Reading antibody replacements on a glycosyltransferase

The target is a glycosyltransferase from Eubacteriales, and the sequence shown may be only one domain of it. The binder is an antibody heavy-chain and light-chain variable pair, numbered sequentially along each chain.

Target: MTNKEKNFASAVVYIHNAENRVEIFLTTIMEVMEENFEHSEIICVNDSSDDNSLNLIKKVSVLASTTSISVINMSYFHGLELSMNAGVDMSIGDFVFEFDNTYVSASKDGV

Starting design: VH: QVQLQQSGAELMNPGASVKISCKSTGYTSKKYKVEWVKQRPGHGLEWMGEIWPLVDVTNHNEKFKGKAIFTADASSNTAYMELSSLTSEDSAVYYCARTDFPRGRYLKYWGQGTLVTVSA VL: DVLMTQTPLSLPVSLGDQASISCRSSQTLQGLFGEYLIEWYLQKPGQSPKLLIYKLSNRASGVPDRVSGSGSGTDFTLKISRVEAEDLGVYYCFQAILQPSTFGGGTKLEIK

Co-folded model of the target and the binder:
């Protein structure tokens, strides 16, 4: 409780046709953000999914308490790099964490 | 303080279905998961899957997809697992366990287990 | 799937001995902030499993300080500094960072 980081944290999450993983992926990130940061946001970048991914993101967002959740819908498929750039550009955190289905990367400042 | 009470032992014929209940008492939060764990006689523990009752979202270990169905009744704080097309390989003790969001995924509260025996 | 390999399968001890149980994962269990997300459970005969350790080294409520967890990378250890009768049973390591969540095969702690 008393060791939460006070700097704002942003999680940028890449999503493309991830209906089988998005609930787990997103709720895991929510748990980490709410446990470790007083102020946080999650920015989901939906890269033109055509499965149930977007619906599950909306459904699961009800679970968030102190973390804000935003969705960027890409108008056509851009791929991981361009989509994550869009998400990072929208982030406001002092720390920015980038997530896909497999890998984690992080920066201190919110670029 | 939280207690999980499971339904009683079941003796089943091959090919039948069984539904096991897991009732929570002493808890008021709606943000939790119910996890299901299988233990065959003389074997270790195996995670089967989970349900988020509040949002009605399930996740399966692929091994049990098609075998187990997870449901819940939030008004009675009861989760259910239904096993179908029973074979002798389904003879086991089945545990429910509960984790509270956002406290991570550790299995803090466990039911007493339900023995399912499938006759040969 | 993340494979969790426990050793030994059986660990006979005398009361008062130190016991050490190993768990090796097929992938890192390191979370977003460098913490290791491994848990340990004890199942006594005829009982449900009970949480002992979470997040590598945190003891659950009611767990005595003679029980400790440690490790890094893919190698993790549960230690009991002075084994008592209440410590006997089967110990399981567990991960839930990647689905399917997986248990180790178990280590039976028993009297020589």
């Amino acid at each position: 409780m008393t060791n939460k980081e006070k700097n704002f944290a942003s999680a940028v999450v890449y999503i493309h046709n991830a209906e089988n993983r998005v609930e787990i992926f997103l709720t895991t990130i929510m748990e980490v953000m709410e446990e470790n940061f007083e102020h946080s946001e999650i920015i989901c970048v939906n890269d033109s999914s055509d499965d149930n991914s977007l619906n599950l993101i909306k459904k699961v967002s009800v679970l968030a308490s102190t973390t804000s959740i935003s969705v960027i819908n890409m108008s056509y498929f851009h791929g991981l790099e361009l989509s994550m750039n869009a998400g990072v550009d929208m982030s406001i955190g002092d720390f920015v964490f980038e997530f896909d289905n497999t890998y984690v990367s992080a920066s201190k400042d919110g670029v | 303080q939280v207690q999980l009470q499971q339904s009683g032992a079941e003796l089943m014929n091959p090919g039948a279905s069984v539904k096991i209940s897991c009732k929570s008492t002493g808890y008021t939060s709606k943000k939790y998961k119910v996890e299901w764990v299988k233990q065959r006689p003389g074997h270790g523990l195996e995670w089967m899957g989970e349900i988020w009752p509040l949002v009605d979202v399930t996740n399966h270990n692929e091994k049990f997809k098609g075998k187990a169905i997870f449901t819940a009744d939030a008004s009675s704080n009861t989760a259910y697992m239904e096993l179908s097309s029973l074979t002798s390989e389904d003879s086991a003790v089945y545990y429910c366990a509960r984790t509270d969001f956002p406290r991570g995924r550790y299995l803090k509260y466990w039911g007493q287990g339900t023995l399912v025996t499938v006759s040969a | 799937d993340v494979l969790m390999t426990q050793t030994p399968l059986s660990l006979p001890v005398s009361l008062g001995d130190q016991a050490s149980i190993s768990c090796r994962s097929s992938q890192t269990l390191q979370g977003l902030f460098g913490e290791y997300l491994i848990e340990w459970y004890l199942q006594k005969p005829g009982q449900s499993p009970k949480l002992l350790i979470y997040k590598l080294s945190n003891r659950a409520s009611g767990v005595p300080d003679r029980v400790s967890g440690s490790g890094s990378g893919t190698d993790f250890t549960l230690k009991i500094s002075r084994v008592e009768a209440e410590d006997l049973g089967v110990y399981y390591c567990f991960q839930a960072i990647l689905q399917p969540s997986t248990f180790g095969g178990g280590t039976k702690l028993e009297i020589k």

Every structure and outcome below is computed, with the modelled binding interface scored for each variant; nothing here has been measured.

1. Does the variant with heavy-chain W52K, N59V and F101Y gain or lose affinity compared with the baseline, here the starting design? Prediction: it loses affinity, by a large margin, and the baseline stays. In the baseline, Trp52 and Asn59 in CDR-H2 both hydrogen-bond to the target's Glu23, while Phe101 in CDR-H3 packs against Met30, Glu31 and Leu63. The variant has no reliable modelled placement, so its new contacts can't be read. Valine cannot replace asparagine's side-chain hydrogen bond, which may contribute, but the three replacements can't be separated.

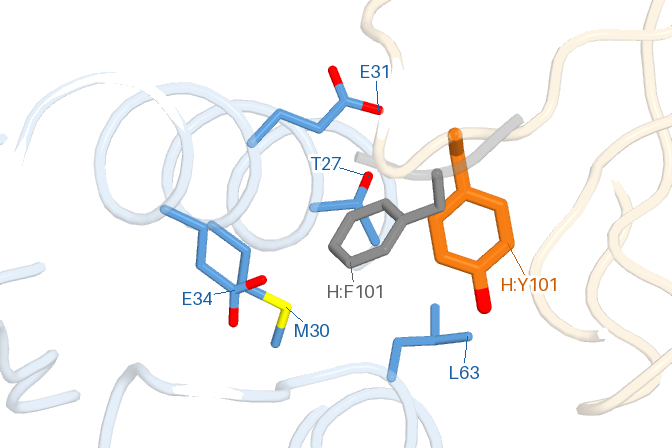
Heavy-chain F101Y near the target's Thr27, Met30, Glu31, Glu34 and Leu63, with the old side chain gray, the new one orange and the target's residues blue. These views use one predicted model apiece and draw its polar contacts as dashes; the text counts only contacts that most of the models share.

2. Is the light-chain L32P variant worth synthesizing if the goal is tighter binding? Prediction: yes, likely worth it; the improvement is large, and this becomes the new baseline. Leu32, in CDR-L1, packs only against the target's Val104. Pro32 instead sits against Phe25, Thr28, Ile29 and Phe99. Nearby, light-chain Phe33 picks up Ile29, Ile97 reaches Phe25 and Leu98 reaches Asn20. A plausible reason is that compact, rigid proline lets the loop settle closer to this largely nonpolar patch.

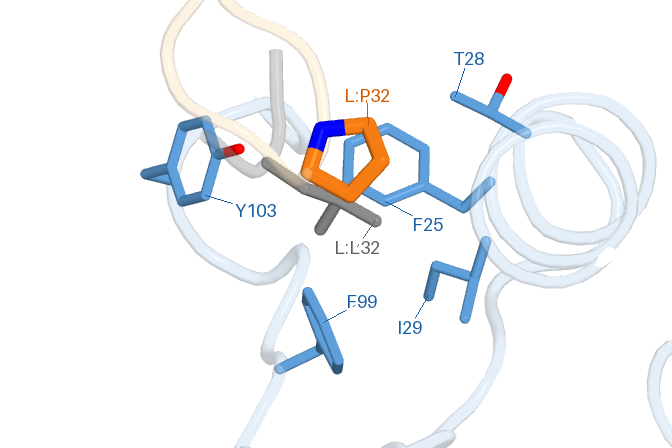
Light-chain L32P near the target's Phe25, Thr28, Ile29, Phe99 and Tyr103.

3. Up, down, or flat: binding after heavy-chain V55D and light-chain F33G? Prediction: down, and far down; the baseline is unchanged. Val55, in CDR-H2, packs on the target's Lys59, Val60 and Leu63. Phe33, in CDR-L1, lies against Thr28, Ile29, Val32 and Phe99. The model finds no dependable position for either new residue. Aspartate brings charge to a partly greasy spot and glycine removes a whole aromatic side chain, so either could plausibly hurt; the pair doesn't say which matters more.

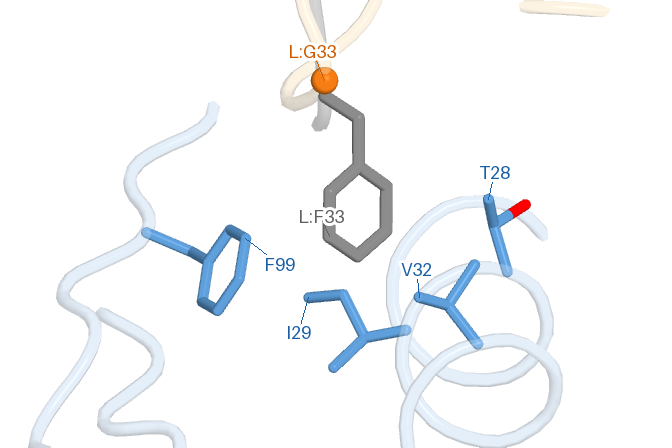
Light-chain F33G near the target's Thr28, Ile29, Val32 and Phe99.

4. Do light-chain P32I and I97L together improve, impair, or maintain binding? Prediction: they likely impair it, severely, so the baseline carries on. Ile32 touches the same target residues as Pro32 did. In CDR-L3, though, Leu97 makes only glancing contact where Ile97 had packed on Phe25. The backbone hydrogen bond from heavy-chain Gly104 to Glu31 also disappears, as does light-chain Leu98's packing on Asn20. Perhaps a flexible isoleucine holds the loop less well than proline, but the blame can't be divided between the two replacements.

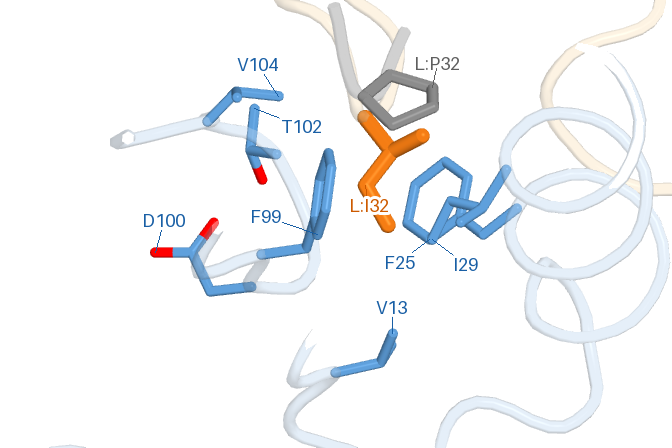
Light-chain P32I near the target's Val13, Phe25, Ile29, Phe99, Asp100, Thr102 and Val104.

5. Does the variant with heavy-chain V55Y and F101L gain or lose affinity against the baseline? Prediction: it loses a great deal, and the baseline remains. Val55 packs on the target's Lys59, Val60 and Leu63, and Phe101 on Thr27, Met30, Glu31 and Leu63. Neither replacement can be placed with confidence. Tyrosine is much bulkier than valine, and leucine lacks phenylalanine's aromatic ring, so a poorer fit at one or both sites is a reasonable inference.

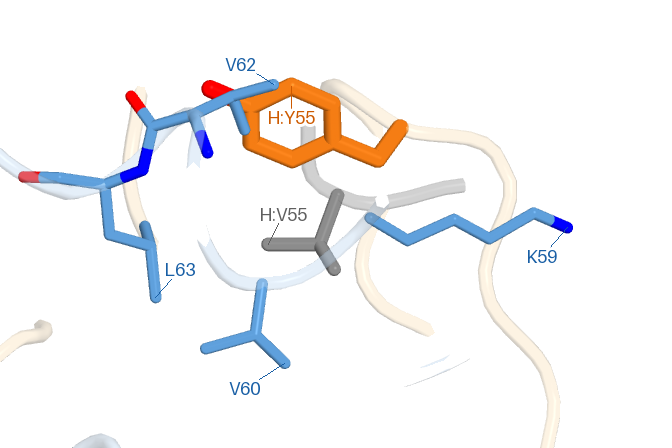
Heavy-chain V55Y near the target's Lys59, Val60, Val62 and Leu63.

6. Is the light-chain P32A variant worth synthesizing for tighter binding? Prediction: no, it probably binds much worse, and the baseline holds. This is a clean test of position 32. Ala32 still packs on the target's Phe25, Ile29 and Phe99, losing only Thr28. That small change doesn't account for so large a drop. Alanine is smaller than proline and lacks its ring, so lost bulk or lost stiffness may contribute.

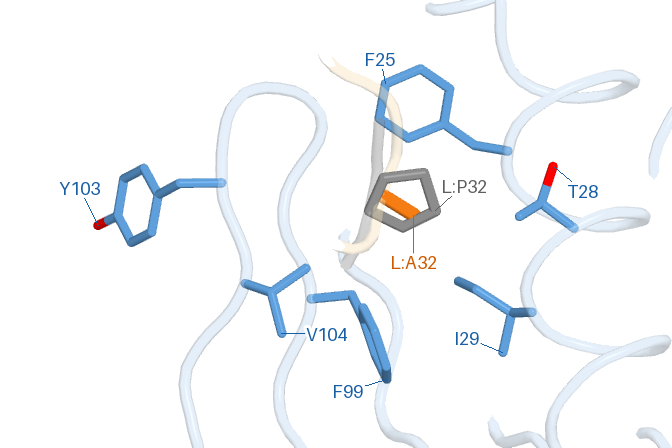
Light-chain P32A near the target's Phe25, Thr28, Ile29, Phe99, Tyr103 and Val104.

7. Up, down, or flat: binding after light-chain P32Y? Prediction: down, by a wide margin; the baseline is kept. Pro32 rests on the target's Phe25, Thr28, Ile29 and Phe99, while Tyr32 has no trustworthy modelled position. An aromatic residue might seem natural beside Phe25 and Phe99, but tyrosine is far larger than proline and carries a polar hydroxyl. Its size is the likelier problem, though the contacts can't confirm that.

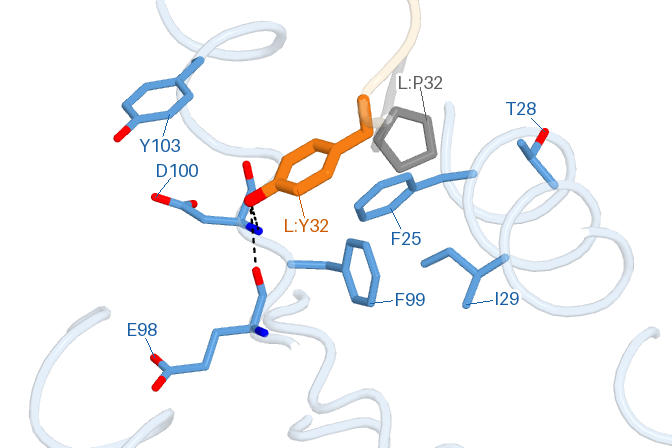
Light-chain P32Y near the target's Phe25, Thr28, Ile29, Glu98, Phe99, Asp100 and Tyr103.

8. Does light-chain P32K improve, impair, or maintain binding? Prediction: it likely impairs binding, again heavily, and the baseline stands. The replacement exchanges a compact nonpolar residue, packed on the target's Phe25, Thr28, Ile29 and Phe99, for a long charged one. The model can't settle Lys32, so no compensating contact can be claimed. The simplest inference is that a positive charge is poorly suited to a surface made mostly of nonpolar side chains.

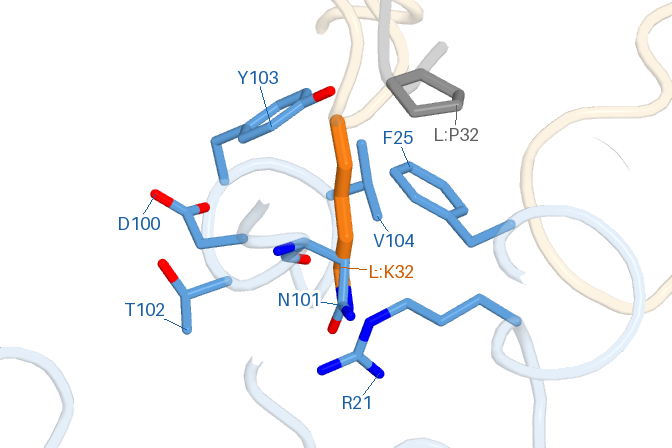
Light-chain P32K near the target's Arg21, Phe25, Asp100, Asn101, Thr102, Tyr103 and Val104.

9. Does the variant with heavy-chain F101L and light-chain T28L and F33D gain or lose affinity? Prediction: it loses affinity, and the loss is large; the baseline doesn't move. Phe101 packs on the target's Thr27, Met30, Glu31 and Leu63. Light-chain Thr28, in CDR-L1, touches Tyr103, and Phe33 covers Thr28, Ile29, Val32 and Phe99. All three new residues lack a confident placement. Putting charged aspartate where phenylalanine met nonpolar residues is a likely contributor, but not an isolated one.

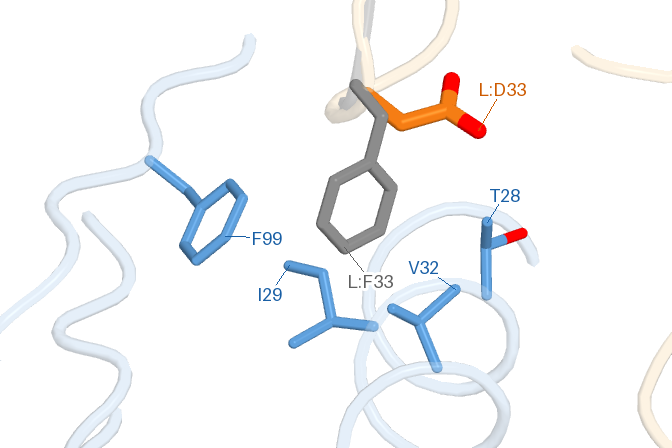
Light-chain F33D near the target's Thr28, Ile29, Val32 and Phe99.

10. Is the variant with light-chain P32L, F33Y and L98W worth synthesizing? Prediction: no, it probably binds far worse, so the baseline is retained. P32L restores the starting residue at that position. Before the change, Pro32 and Phe33 line the target's Phe25, Thr28, Ile29, Val32 and Phe99, and Leu98 in CDR-L3 packs on Asn20 and Arg21. Afterward, none of the three is placed reliably. Tyrosine adds polarity and tryptophan adds bulk, either of which may disturb the fit.

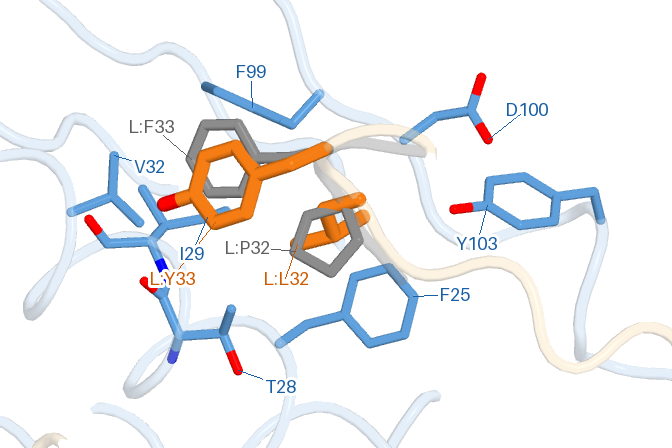
Light-chain P32L and F33Y near the target's Phe25, Thr28, Ile29, Val32, Phe99, Asp100 and Tyr103.

11. Up, down, or flat: binding after heavy-chain L54Y and V57I with light-chain F33M? Prediction: flat; the variant roughly matches the baseline, which is not replaced. In CDR-H2, Tyr54 packs on the target's Val62 and Leu63, which Leu54 only grazed, and Ile57 adds Glu23 to Val57's contacts with Leu56 and Lys59. Met33 keeps all of Phe33's partners. Methionine is also large and nonpolar, which may explain why it is tolerated, though offsetting effects among the three can't be excluded.

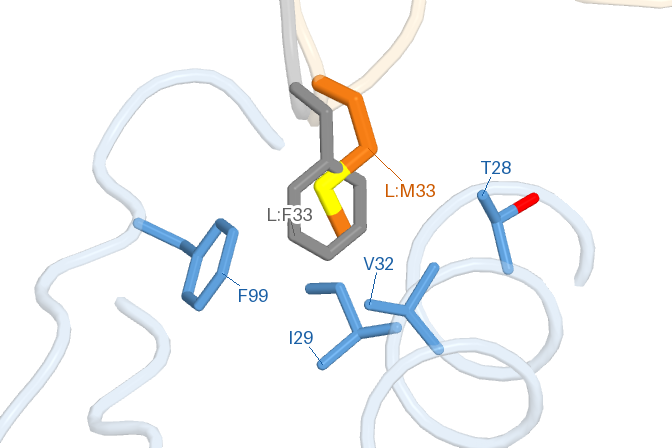
Light-chain F33M near the target's Thr28, Ile29, Val32 and Phe99.

12. Do light-chain P32F and L37R improve, impair, or maintain binding? Prediction: they likely impair it, strongly, and the baseline survives. Arg37, in CDR-L1, forms salt bridges with the target's Glu31 and Glu35, where Leu37 had no steady contact. But the whole pose shifts: Phe32 moves to Val32, Phe97, Phe99 and Val111, and heavy-chain Lys33 loses its salt bridge with Glu23. One inference is that the new charge pairs don't repay what the shift costs.

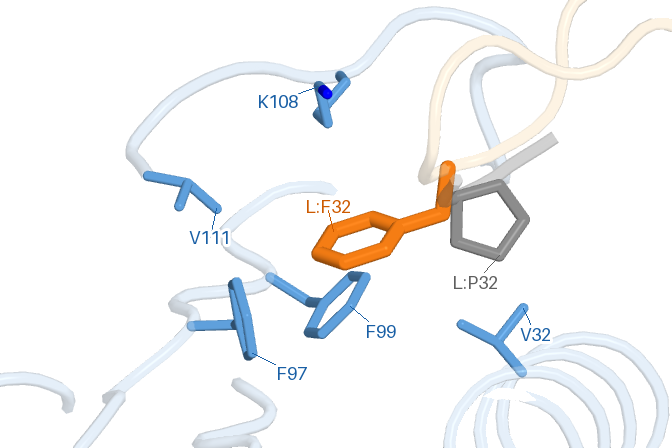
Light-chain P32F near the target's Val32, Phe97, Phe99, Lys108 and Val111.

13. Does the variant with heavy-chain R105V and light-chain P32F gain or lose affinity? Prediction: it loses affinity, by a large amount; the baseline continues. Arg105, in CDR-H3, packs on the target's Ile24 and Thr27 and hydrogen-bonds to Thr27, whereas Val105 has no steady contact. Phe32 keeps Phe25, Thr28 and Phe99 but drops Ile29. The pose shifts, and light-chain Ile97 comes away from Phe25. Phenylalanine's extra bulk may drive this, but the lost arginine is an equally open explanation.

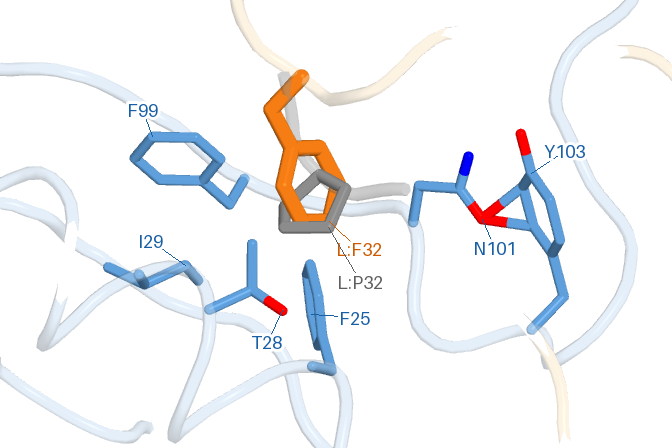
Light-chain P32F near the target's Phe25, Thr28, Ile29, Phe99, Asn101 and Tyr103.

14. Is the variant with heavy-chain V57L and R105S and light-chain L37F worth synthesizing? Prediction: yes, likely worth it; binding is clearly better, and this is the new baseline. Leu57 keeps Val57's packing on the target's Leu56 and Lys59. Ser105 gives up Arg105's contacts, while Phe37 gains packing on Ile24 and Thr28. Heavy-chain Trp52 also regains a hydrogen bond to Glu23. The larger, aromatic Phe37 plausibly helps, but the gain belongs to the combination.

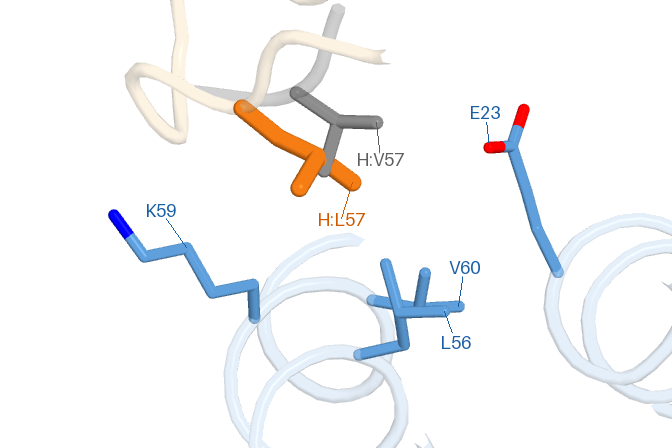
Heavy-chain V57L near the target's Glu23, Leu56, Lys59 and Val60.

15. Up, down, or flat: binding after heavy-chain L57Y and F101M with light-chain G31F? Prediction: down, steeply, leaving the baseline in place. Phe31, in CDR-L1, packs broadly on the target's Phe25, Thr28, Ile29, Val32 and Val104, where Gly31 made only slight contact. Yet the pose shifts: Met101 retains only Thr27 among Phe101's partners, Tyr57 loses Lys59, and heavy-chain Asn59 loses its hydrogen bond to Glu23. Bulky Phe31 may push the binder out of register, though all three replacements are suspects.

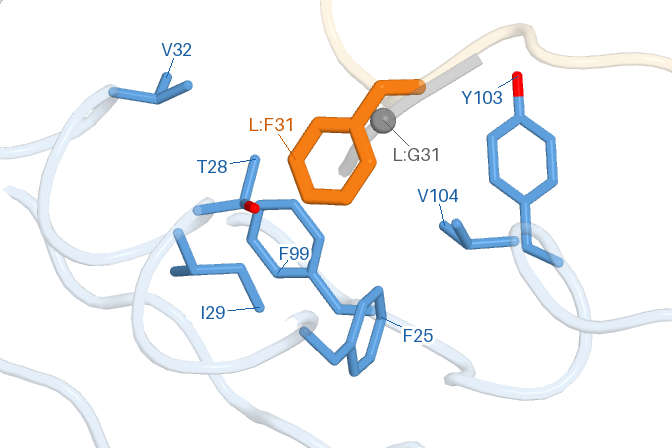
Light-chain G31F near the target's Phe25, Thr28, Ile29, Val32, Phe99, Tyr103 and Val104.

16. Do heavy-chain V55L and light-chain I97L improve, impair, or maintain binding? Prediction: they likely improve it, by a clear margin, and the variant becomes the baseline. Leu55 packs on the target's Val62 and Leu63, where Val55 had met Lys59 and Val62. Leu97 keeps Ile97's contact with Phe25. Heavy-chain Lys31 loses its hydrogen bond to Ser65. Leucine's slightly larger nonpolar side chain may suit Val62 and Leu63, but the two replacements aren't separated.

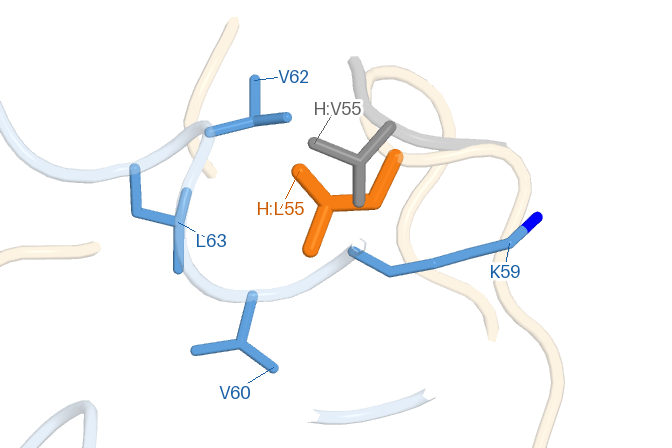
Heavy-chain V55L near the target's Lys59, Val60, Val62 and Leu63.

17. Does the variant with heavy-chain R103S and light-chain Q30K and F33Y gain or lose affinity? Prediction: it loses affinity, heavily, and the baseline stays put. Arg103, in CDR-H3, makes a salt bridge with the target's Glu35 and a backbone hydrogen bond to Glu31; Ser103 barely meets Glu31. Tyr33 keeps Phe33's partners, and Lys30 has only a weak brush with Tyr103. Losing arginine's positive charge beside Glu35 is the most visible cost, though not an isolated cause.

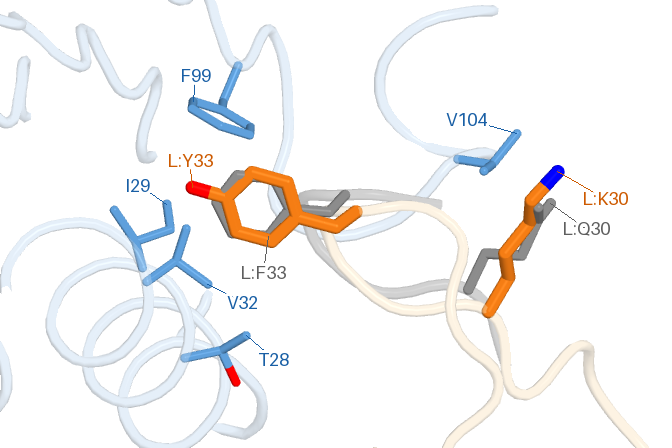
Light-chain F33Y and Q30K near the target's Thr28, Ile29, Val32, Phe99 and Val104.

The best design overall is the variant from trial 16, predicted to bind far better than the start. It carries heavy-chain V55L, V57L and R105S, and light-chain L32P, L37F and I97L.

Final design: VH: QVQLQQSGAELMNPGASVKISCKSTGYTSKKYKVEWVKQRPGHGLEWMGEIWPLLDLTNHNEKFKGKAIFTADASSNTAYMELSSLTSEDSAVYYCARTDFPRGSYLKYWGQGTLVTVSA VL: DVLMTQTPLSLPVSLGDQASISCRSSQTLQGPFGEYFIEWYLQKPGQSPKLLIYKLSNRASGVPDRVSGSGSGTDFTLKISRVEAEDLGVYYCFQALLQPSTFGGGTKLEIK

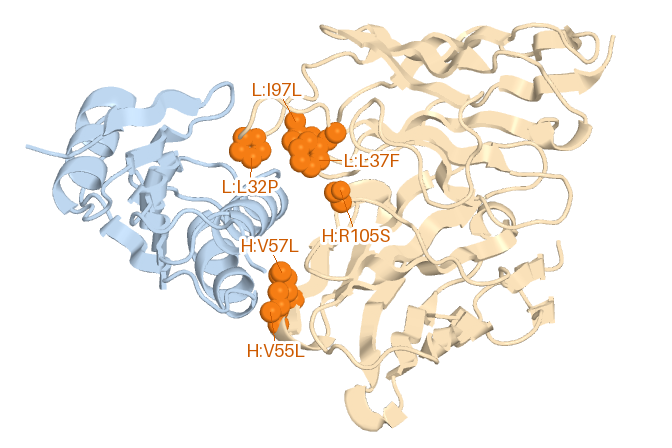
The whole final complex, with the target pale blue, the binder pale orange, and the side chains that differ from the start shown as orange spheres.

What this target wants from a binder

The predictions most firmly favor proline at light-chain 32, against the target's Phe25, Thr28, Ile29 and Phe99. Leucine there is much worse in a direct comparison, as are alanine, tyrosine and lysine; isoleucine and phenylalanine also fail, but only in company. Keeping the same contacts is evidently not enough.

Next door, light-chain 33 appears to need a large nonpolar side chain: phenylalanine serves, methionine is tolerated, and variants with glycine, aspartate or tyrosine do badly, always alongside other replacements. Phenylalanine at 37 and leucine at 97 belong to improved combinations, although leucine 97 also appears in a failed one.

On the heavy chain, leucine at 55 and 57 suits the helix around Leu56 to Leu63, while variants with aspartate or tyrosine at 55, or tyrosine at 57, fare poorly. Phe101 is best kept: every variant replacing it loses heavily, though none tests it alone. Positive charge fits where the target is acidic, with Lys33 facing Glu23 and Arg103 facing Glu35; Trp52 and Asn59 add hydrogen bonds to Glu23. Arg105 looks dispensable in at least one good combination.

The things to avoid, on these predictions, are charge or excess bulk in the light-chain pocket around Pro32, and new contacts, even salt bridges, that come at the price of shifting the whole pose.